Designing a nanobody against a cyanobacterial acylphosphatase

The starting design is a 126-residue nanobody (VHH) that lays its CDR2 along a strand of acylphosphatase from Cyanophyceae and sets its CDR3 against a neighbouring helix. All structures here, and all calls on whether binding rises, falls or holds, are computed rather than measured.

Target sequence: MEQIRAVVHGVVQGVGFRYHTRHTAQQLGVKGFVRNQPDGTVEIVAVGTSDQLNSLLDWANQGPVSAQVTKVEVDPHTGSAHFDDFTIER

Starting nanobody: QVQLQESGGGLVAAGGSLRLSCAASGNTSNIYWMGWYRQAPGKERELVASINNKNLIRYADSVKGRFTISRDNAKNTVYLAMASLKPEDTAVYYCAAELRRDPYSWELREEDIDYWGQGTQVTVSS

Structure prediction before any mutation:
């Protein structure tokens, strides 16, 4: 199991990004959360296997049809939080 | 098969800026990750920044906010814009490339690198 933090840039708020991220994460079995950030980006914190996380990141680089993703910055997430589900956070 | 040619290194005063370039040539169509590693004297080589062919980007904590990686897929070239340079940024900077493979990683890992450049020296004077 790995933990990552990803920040999605582009036209990514107000386009259903968080809803579709949660849906995709739940289908993959990925735990964590997604939220909008004040700078217009979307933050994803995700826990899963390497394959699950790569699938989620591949999706996030594309985004829903209304989004325009320009880049995704990813880092290891060193937090010790335990997630039982994948949620939309504020 | 793939050659990586770095350019843009040199001597710069602290607080200054440099821009490194790395052009890939040869059989470049399967390059998935490109990025930069650096090695200072007496230290292990460390990741600086990486970018895949879809702009998935990672930075080392020590360079966040100061360095920017970008990639021009049409030119098979990766760039590292370095600003607010510090003496501790002094190192040989190596371009690195990983071909597409399974399993994927969300980062460019040193053990997965298929091709290295020759390195370019960056020296930051105080």

Numbering runs sequentially along each chain and follows no antibody scheme. In CDR2, Asn55 and Ile57 pair backbone to backbone with the target strand at Val72 and Val74, flanked by packing from the binder's Leu56 and Arg58. In CDR3, Tyr104 meets the target helix at Asn54, Trp106 lies between helix and strands, and Arg109 forms a salt bridge with target Glu2. Framework Lys64 pairs with target Asp75, which also has the binder's like-charged Asp61 nearby.

Each round edits the best design so far, called the template, and is compared with it. Edits always name binder residues.

1. Looking at Leu56→Phe in CDR2, the predicted binding verdict is unfavorable. Leucine packs against target Leu57, Val72 and Val74, whereas phenylalanine keeps Leu57 but trades the valines for Asn61. The binder's Asn55 also loses its backbone pairing with target Val72, and other contacts slip. The ring is probably too bulky to sit here without disturbing the paired strands.

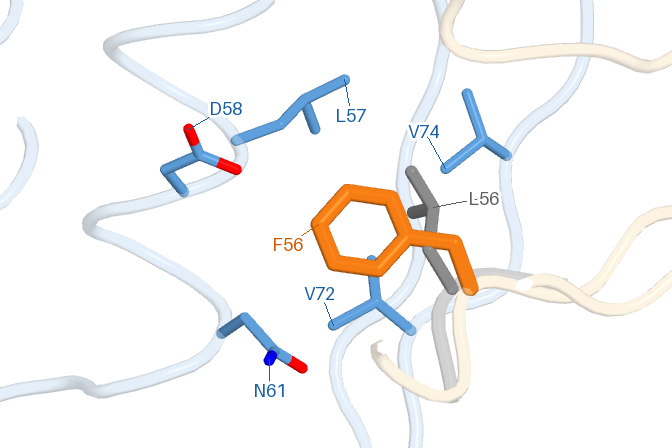
Leu56→Phe near target Leu57, Asp58, Asn61, Val72 and Val74, with the old side chain gray, the new one orange and target residues blue. Only one of the repeated predictions is pictured each time, with dashes for its possible hydrogen bonds; the discussion ignores those that don't recur across predictions.

2. After Trp106→Phe in CDR3, the binder is expected to show a large loss in affinity. Tryptophan hydrogen-bonds to target Glu2 and covers Ile4, Leu57 and Val74 through Pro76. The variant cannot be placed with confidence, plausibly because phenylalanine has both a smaller surface and no side-chain hydrogen-bond donor.

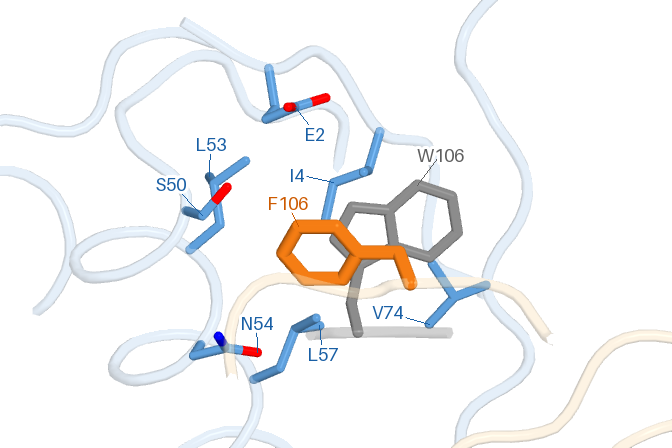
Trp106→Phe amid target Glu2, Ile4, Ser50, Leu53, Asn54, Leu57 and Val74.

3. Following Pro103→Asp and Ser105→Ala in CDR3, predicted affinity decreases. The original residues only graze target Asp51 and Asn54, respectively, and the variant's position is uncertain. An aspartate could be repelled by Asp51, and alanine removes a hydroxyl, but their effects cannot be separated.

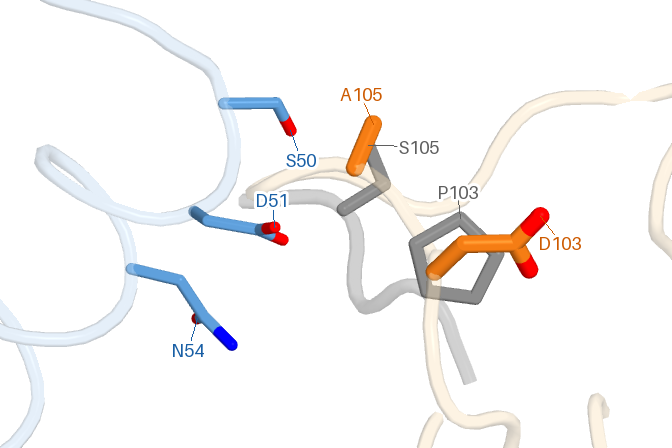
Pro103→Asp and Ser105→Ala beside target Ser50, Asp51 and Asn54.

4. Arg58→Leu in CDR2 sends computed affinity sharply down. Arginine rests on target Val74 and Pro76, on either side of the acidic Asp75, and no reliable complex emerges with leucine. A short hydrocarbon apparently cannot replace this long side chain and its polar tip.

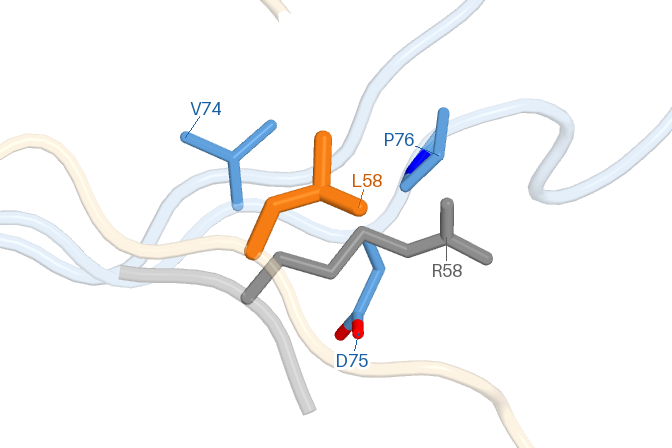
Arg58→Leu next to target Val74, Asp75 and Pro76.

5. With Ile57→Asn in CDR2, the binder is predicted to grip the target far worse. Isoleucine lies against target Lys71 and Glu73 while its backbone pairs with Val72 and Val74. The variant has no dependable placement. Asparagine is polar and less inclined to form a strand, so it may undermine both roles.

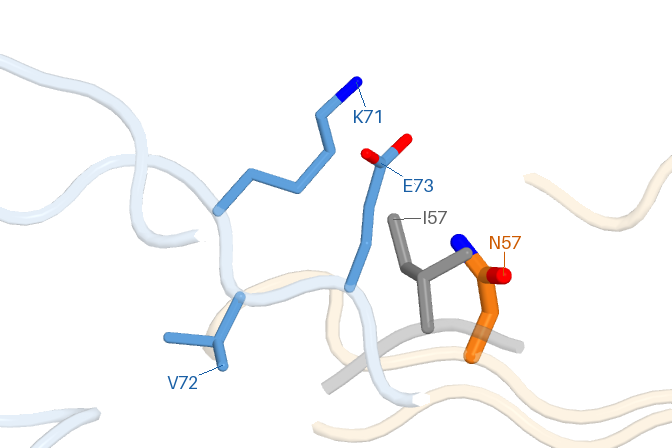
Ile57→Asn opposite target Lys71, Val72 and Glu73.

6. For Arg58→Lys, the computed verdict is strongly unfavorable. Lysine keeps the positive charge, yet the arrangement that put arginine on target Val74 and Pro76 is no longer confidently reproduced. Taken with the leucine result, this suggests a need for arginine's reach and flat guanidinium group.

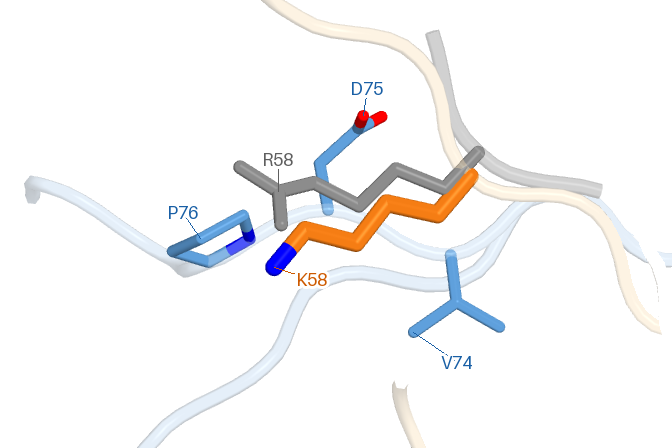
Arg58→Lys alongside target Val74, Asp75 and Pro76.

7. After Tyr32→Phe in CDR1, predicted affinity is on a par with the template. Tyrosine only brushes target Asp58, and phenylalanine makes no consistent contact. The hydroxyl seems to contribute little at this stage, and the template keeps its tyrosine.

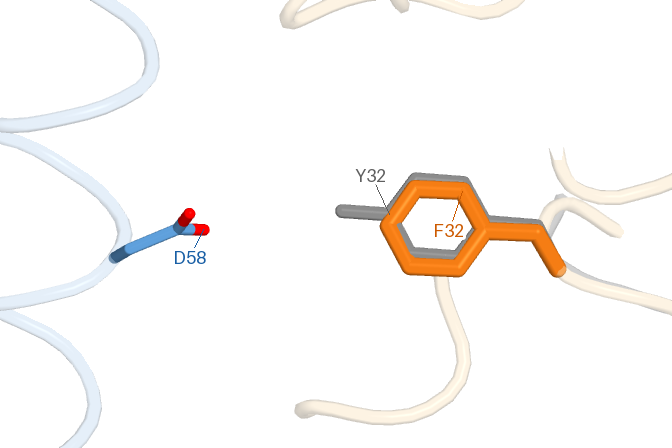
Tyr32→Phe near target Asp58.

8. Following Lys54→Ile in CDR2, modelled affinity decreases steeply. Lysine makes only glancing contact with target Asn61, so the contacts do not explain why the complex becomes so uncertain. One possibility is that its positive charge matters near the acidic target Asp58.

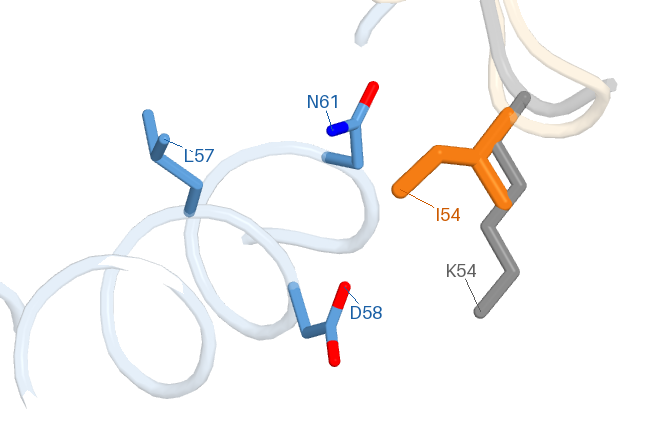
Lys54→Ile, with the variant overlaid on the earlier design's pose, near target Leu57, Asp58 and Asn61.

9. Tyr32→Ser and Ile57→Val together bring computed affinity far down, with no trustworthy binding geometry. Serine removes the ring near target Asp58, while valine trims the side chain that lies on target Lys71 and Glu73. Either edit could be responsible.

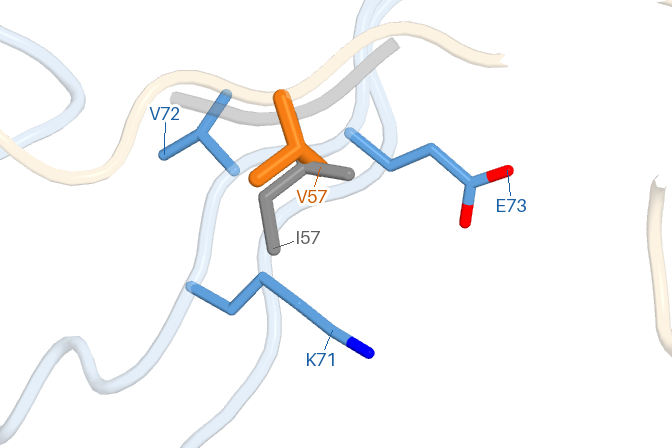
Ile57→Val facing target Lys71, Val72 and Glu73.

10. With Tyr104→Pro in CDR3, the binder is predicted to grip better, and this becomes the template. Tyrosine packs against target Asn54 and makes a backbone hydrogen bond to it, whereas proline hardly reaches it. The binder's Trp106 loses its own backbone bond to Asn54 too. The contacts therefore do not explain the gain, though proline may hold the loop in a useful shape.

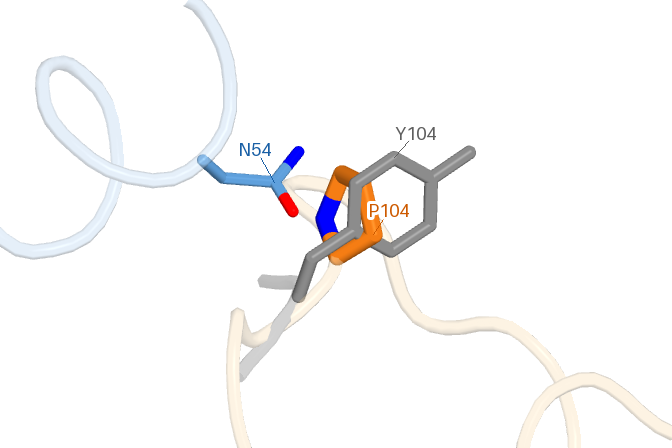
Tyr104→Pro beside target Asn54.

11. Looking at Trp106→Tyr, the predicted verdict is unfavorable. Tyrosine keeps the hydrogen bond to target Glu2 and picks up Ser50 and Leu53 on the helix, but gives up Val74, Asp75 and Pro76. The binder's Arg58 also comes off target Val74. A single ring seems too small to span helix and strand, even with a donor attached.

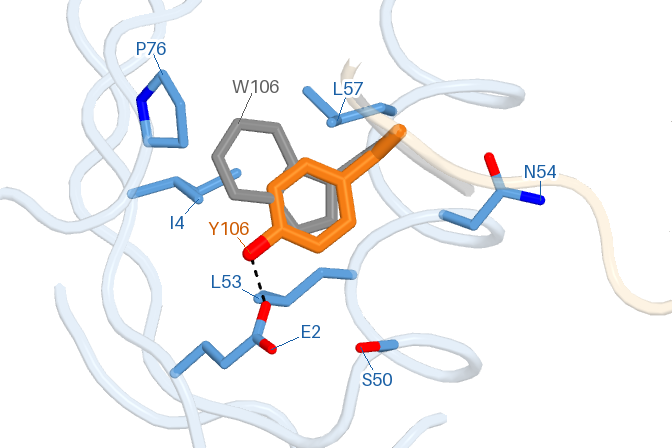
Trp106→Tyr among target Glu2, Ile4, Ser50, Leu53, Asn54, Leu57 and Pro76.

12. After Ile57→Thr, a large loss in affinity is expected. In the template, isoleucine covers target Lys71 and pairs with the Val72 and Val74 backbone; with threonine, the docking is unresolved. Threonine is beta-branched and suits strands, so that alone is evidently not enough. Isoleucine's nonpolar bulk probably matters too.

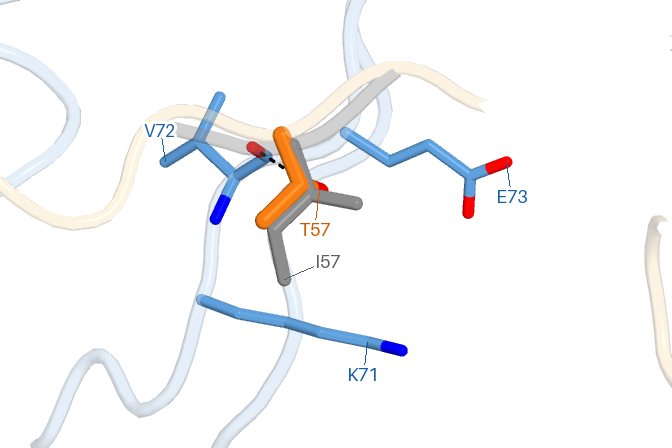
Ile57→Thr across from target Lys71, Val72 and Glu73.

13. Following Arg109→Trp in CDR3, predicted affinity decreases greatly. Arginine forms a salt bridge with target Glu2, which a neutral indole cannot do, and no convincing complex is found. The lost charge pair is the simplest explanation, although the added bulk may contribute.

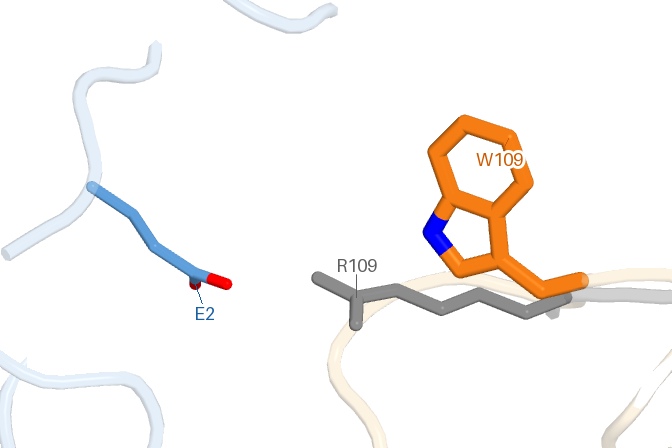
Arg109→Trp, with the variant superimposed on the earlier design's pose, near target Glu2.

14. Pro103→Ser sends computed affinity sharply up and is carried into the template. Both residues pack against target Asp51, so the contact changes lie elsewhere. The binder's Tyr32 now hydrogen-bonds to target Asn54, and its Ser105 to target Ser50, while Trp106 gains Ser50 and lets go of target Leu57. Relaxing one of two consecutive prolines, without adding the negative charge of round 3, may let CDR3 settle against the helix.

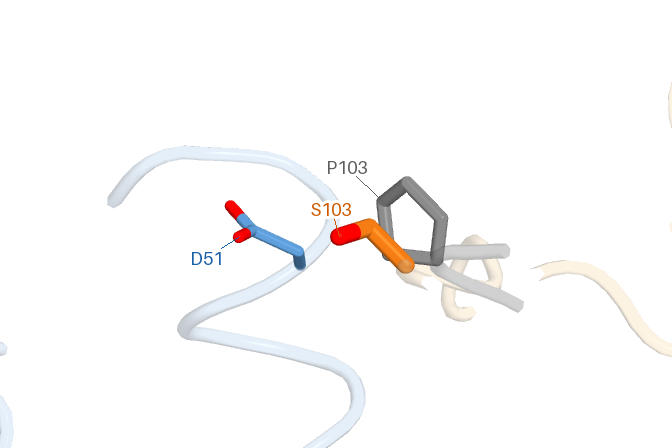
Pro103→Ser beside target Asp51.

15. With Lys54→Glu and Ile57→Val, the modelled grip is far worse and the binder's placement is in doubt. By now the template's Lys54 forms a salt bridge with target Asp58, which glutamate would turn into repulsion. Valine also offers less surface to target Lys71. The charge reversal is a reasonable suspect, but neither edit is isolated.

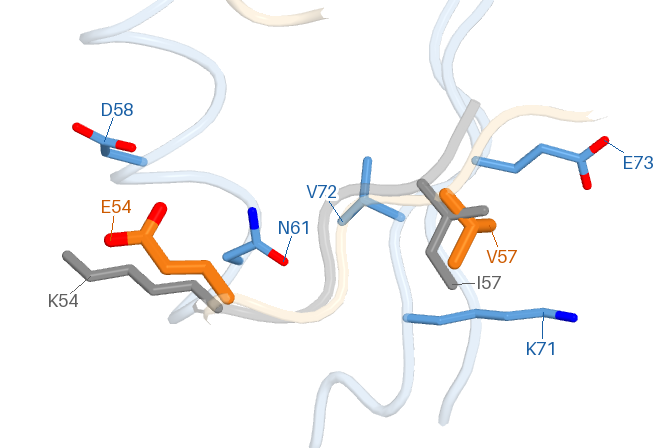
Lys54→Glu and Ile57→Val with target Asp58, Asn61, Lys71, Val72 and Glu73.

16. For Asn52→Ser in CDR2 with Pro104→Tyr, the predicted verdict is strongly unfavorable. Position 52 has no regular target contact either way. Tyrosine restores the backbone hydrogen bond to target Asn54, the binder's Arg58 gains a salt bridge to target Asp75, and Ser103 swaps packing on target Asp51 for a hydrogen bond. However, the binder's Tyr32 loses its bond to target Asn54, and Lys54 its bridge to target Asp58. The result agrees with round 10's preference for proline, though Asn52→Ser may share the blame.

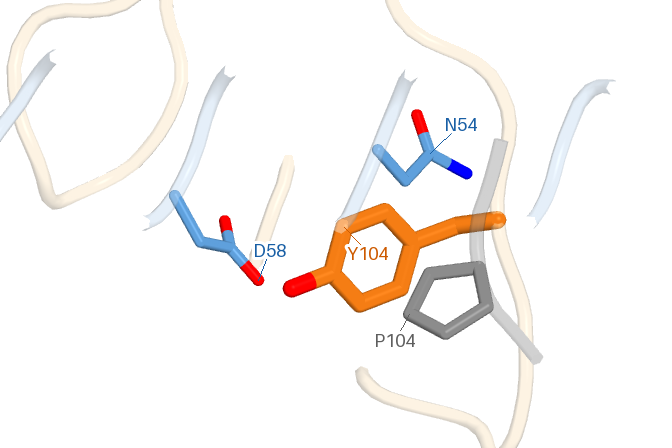
Pro104→Tyr near target Asn54 and Asp58.

17. After Trp106→Tyr on the current template, the binder is expected to show a large loss in affinity. Tyrosine again holds target Glu2 and the helix while abandoning Val74 through Pro76. The hydrogen bonds from the binder's Tyr32 and Ser105 also disappear, and new contacts from its Asn55 and Pro104 apparently do not compensate. Tryptophan may be bracing the arrangement gained in round 14.

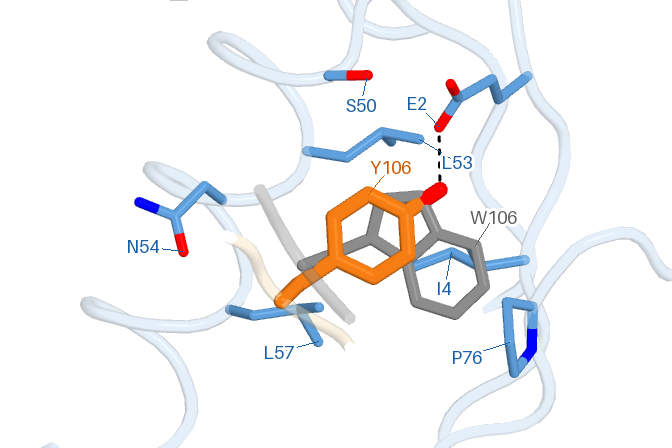
Trp106→Tyr surrounded by target Glu2, Ile4, Ser50, Leu53, Asn54, Leu57 and Pro76.

18. Following Asn55→Trp and Ser103→Lys, predicted affinity increases, and both edits are kept. Tryptophan replaces asparagine's hydrogen bond to the target Thr70 backbone with packing on Thr70 and Lys71. Its backbone still pairs with Val72 and adds a bond to target Asn61. Lysine packs on target Asp51 as serine did, with a suitable charge but no modelled salt bridge. Elsewhere, the binder's Arg58 bridges to target Asp75 and Pro104 settles on target Asn54. Neither edit can be credited alone.

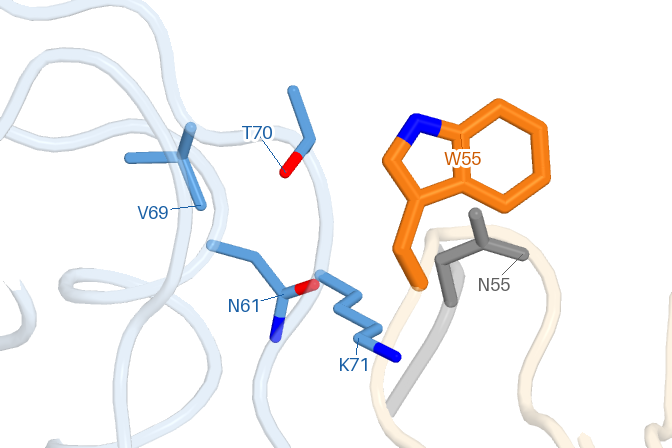
Asn55→Trp near target Asn61, Val69, Thr70 and Lys71.

The round 18 design is the best overall. It differs from the start by Asn55→Trp, Pro103→Lys and Tyr104→Pro, has a confidently modelled interface, and is predicted to bind far better.

Final nanobody: QVQLQESGGGLVAAGGSLRLSCAASGNTSNIYWMGWYRQAPGKERELVASINNKWLIRYADSVKGRFTISRDNAKNTVYLAMASLKPEDTAVYYCAAELRRDKPSWELREEDIDYWGQGTQVTVSS

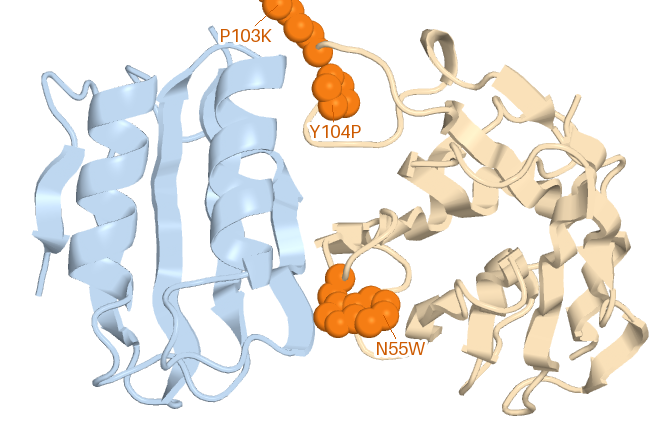
The whole final complex, with the target pale blue, the binder pale orange and side chains that differ from the start as orange spheres.

The predictions favor a binder that pairs its backbone with the target strand at Val72 and Val74, supported by leucine at binder position 56 and isoleucine at 57. Tryptophan at 106 is preferred for reaching from the helix to that strand while hydrogen-bonding to target Glu2. The target's acidic residues are best met by positive side chains, with the binder's Lys54 at Asp58, Arg58 and Lys64 at Asp75, and Arg109 at Glu2.

Along the helix, the predictions favor proline at binder position 104 preceded by serine or lysine, an arrangement in which the binder's Tyr32 and Ser105 hydrogen-bond to target Asn54 and Ser50. Tryptophan at binder position 55 fits over target Thr70 and Lys71, although it and Lys103 are supported only as a pair.

The binder changes to avoid are a single ring at 106, phenylalanine at 56, small polar residues at 57, loss of the positive charge at 54 or 109, and replacement of Arg58, even by lysine. Acidic residues facing target Asp51 or Asp58, and valine at binder position 57, also look unpromising, but were tried only alongside other edits.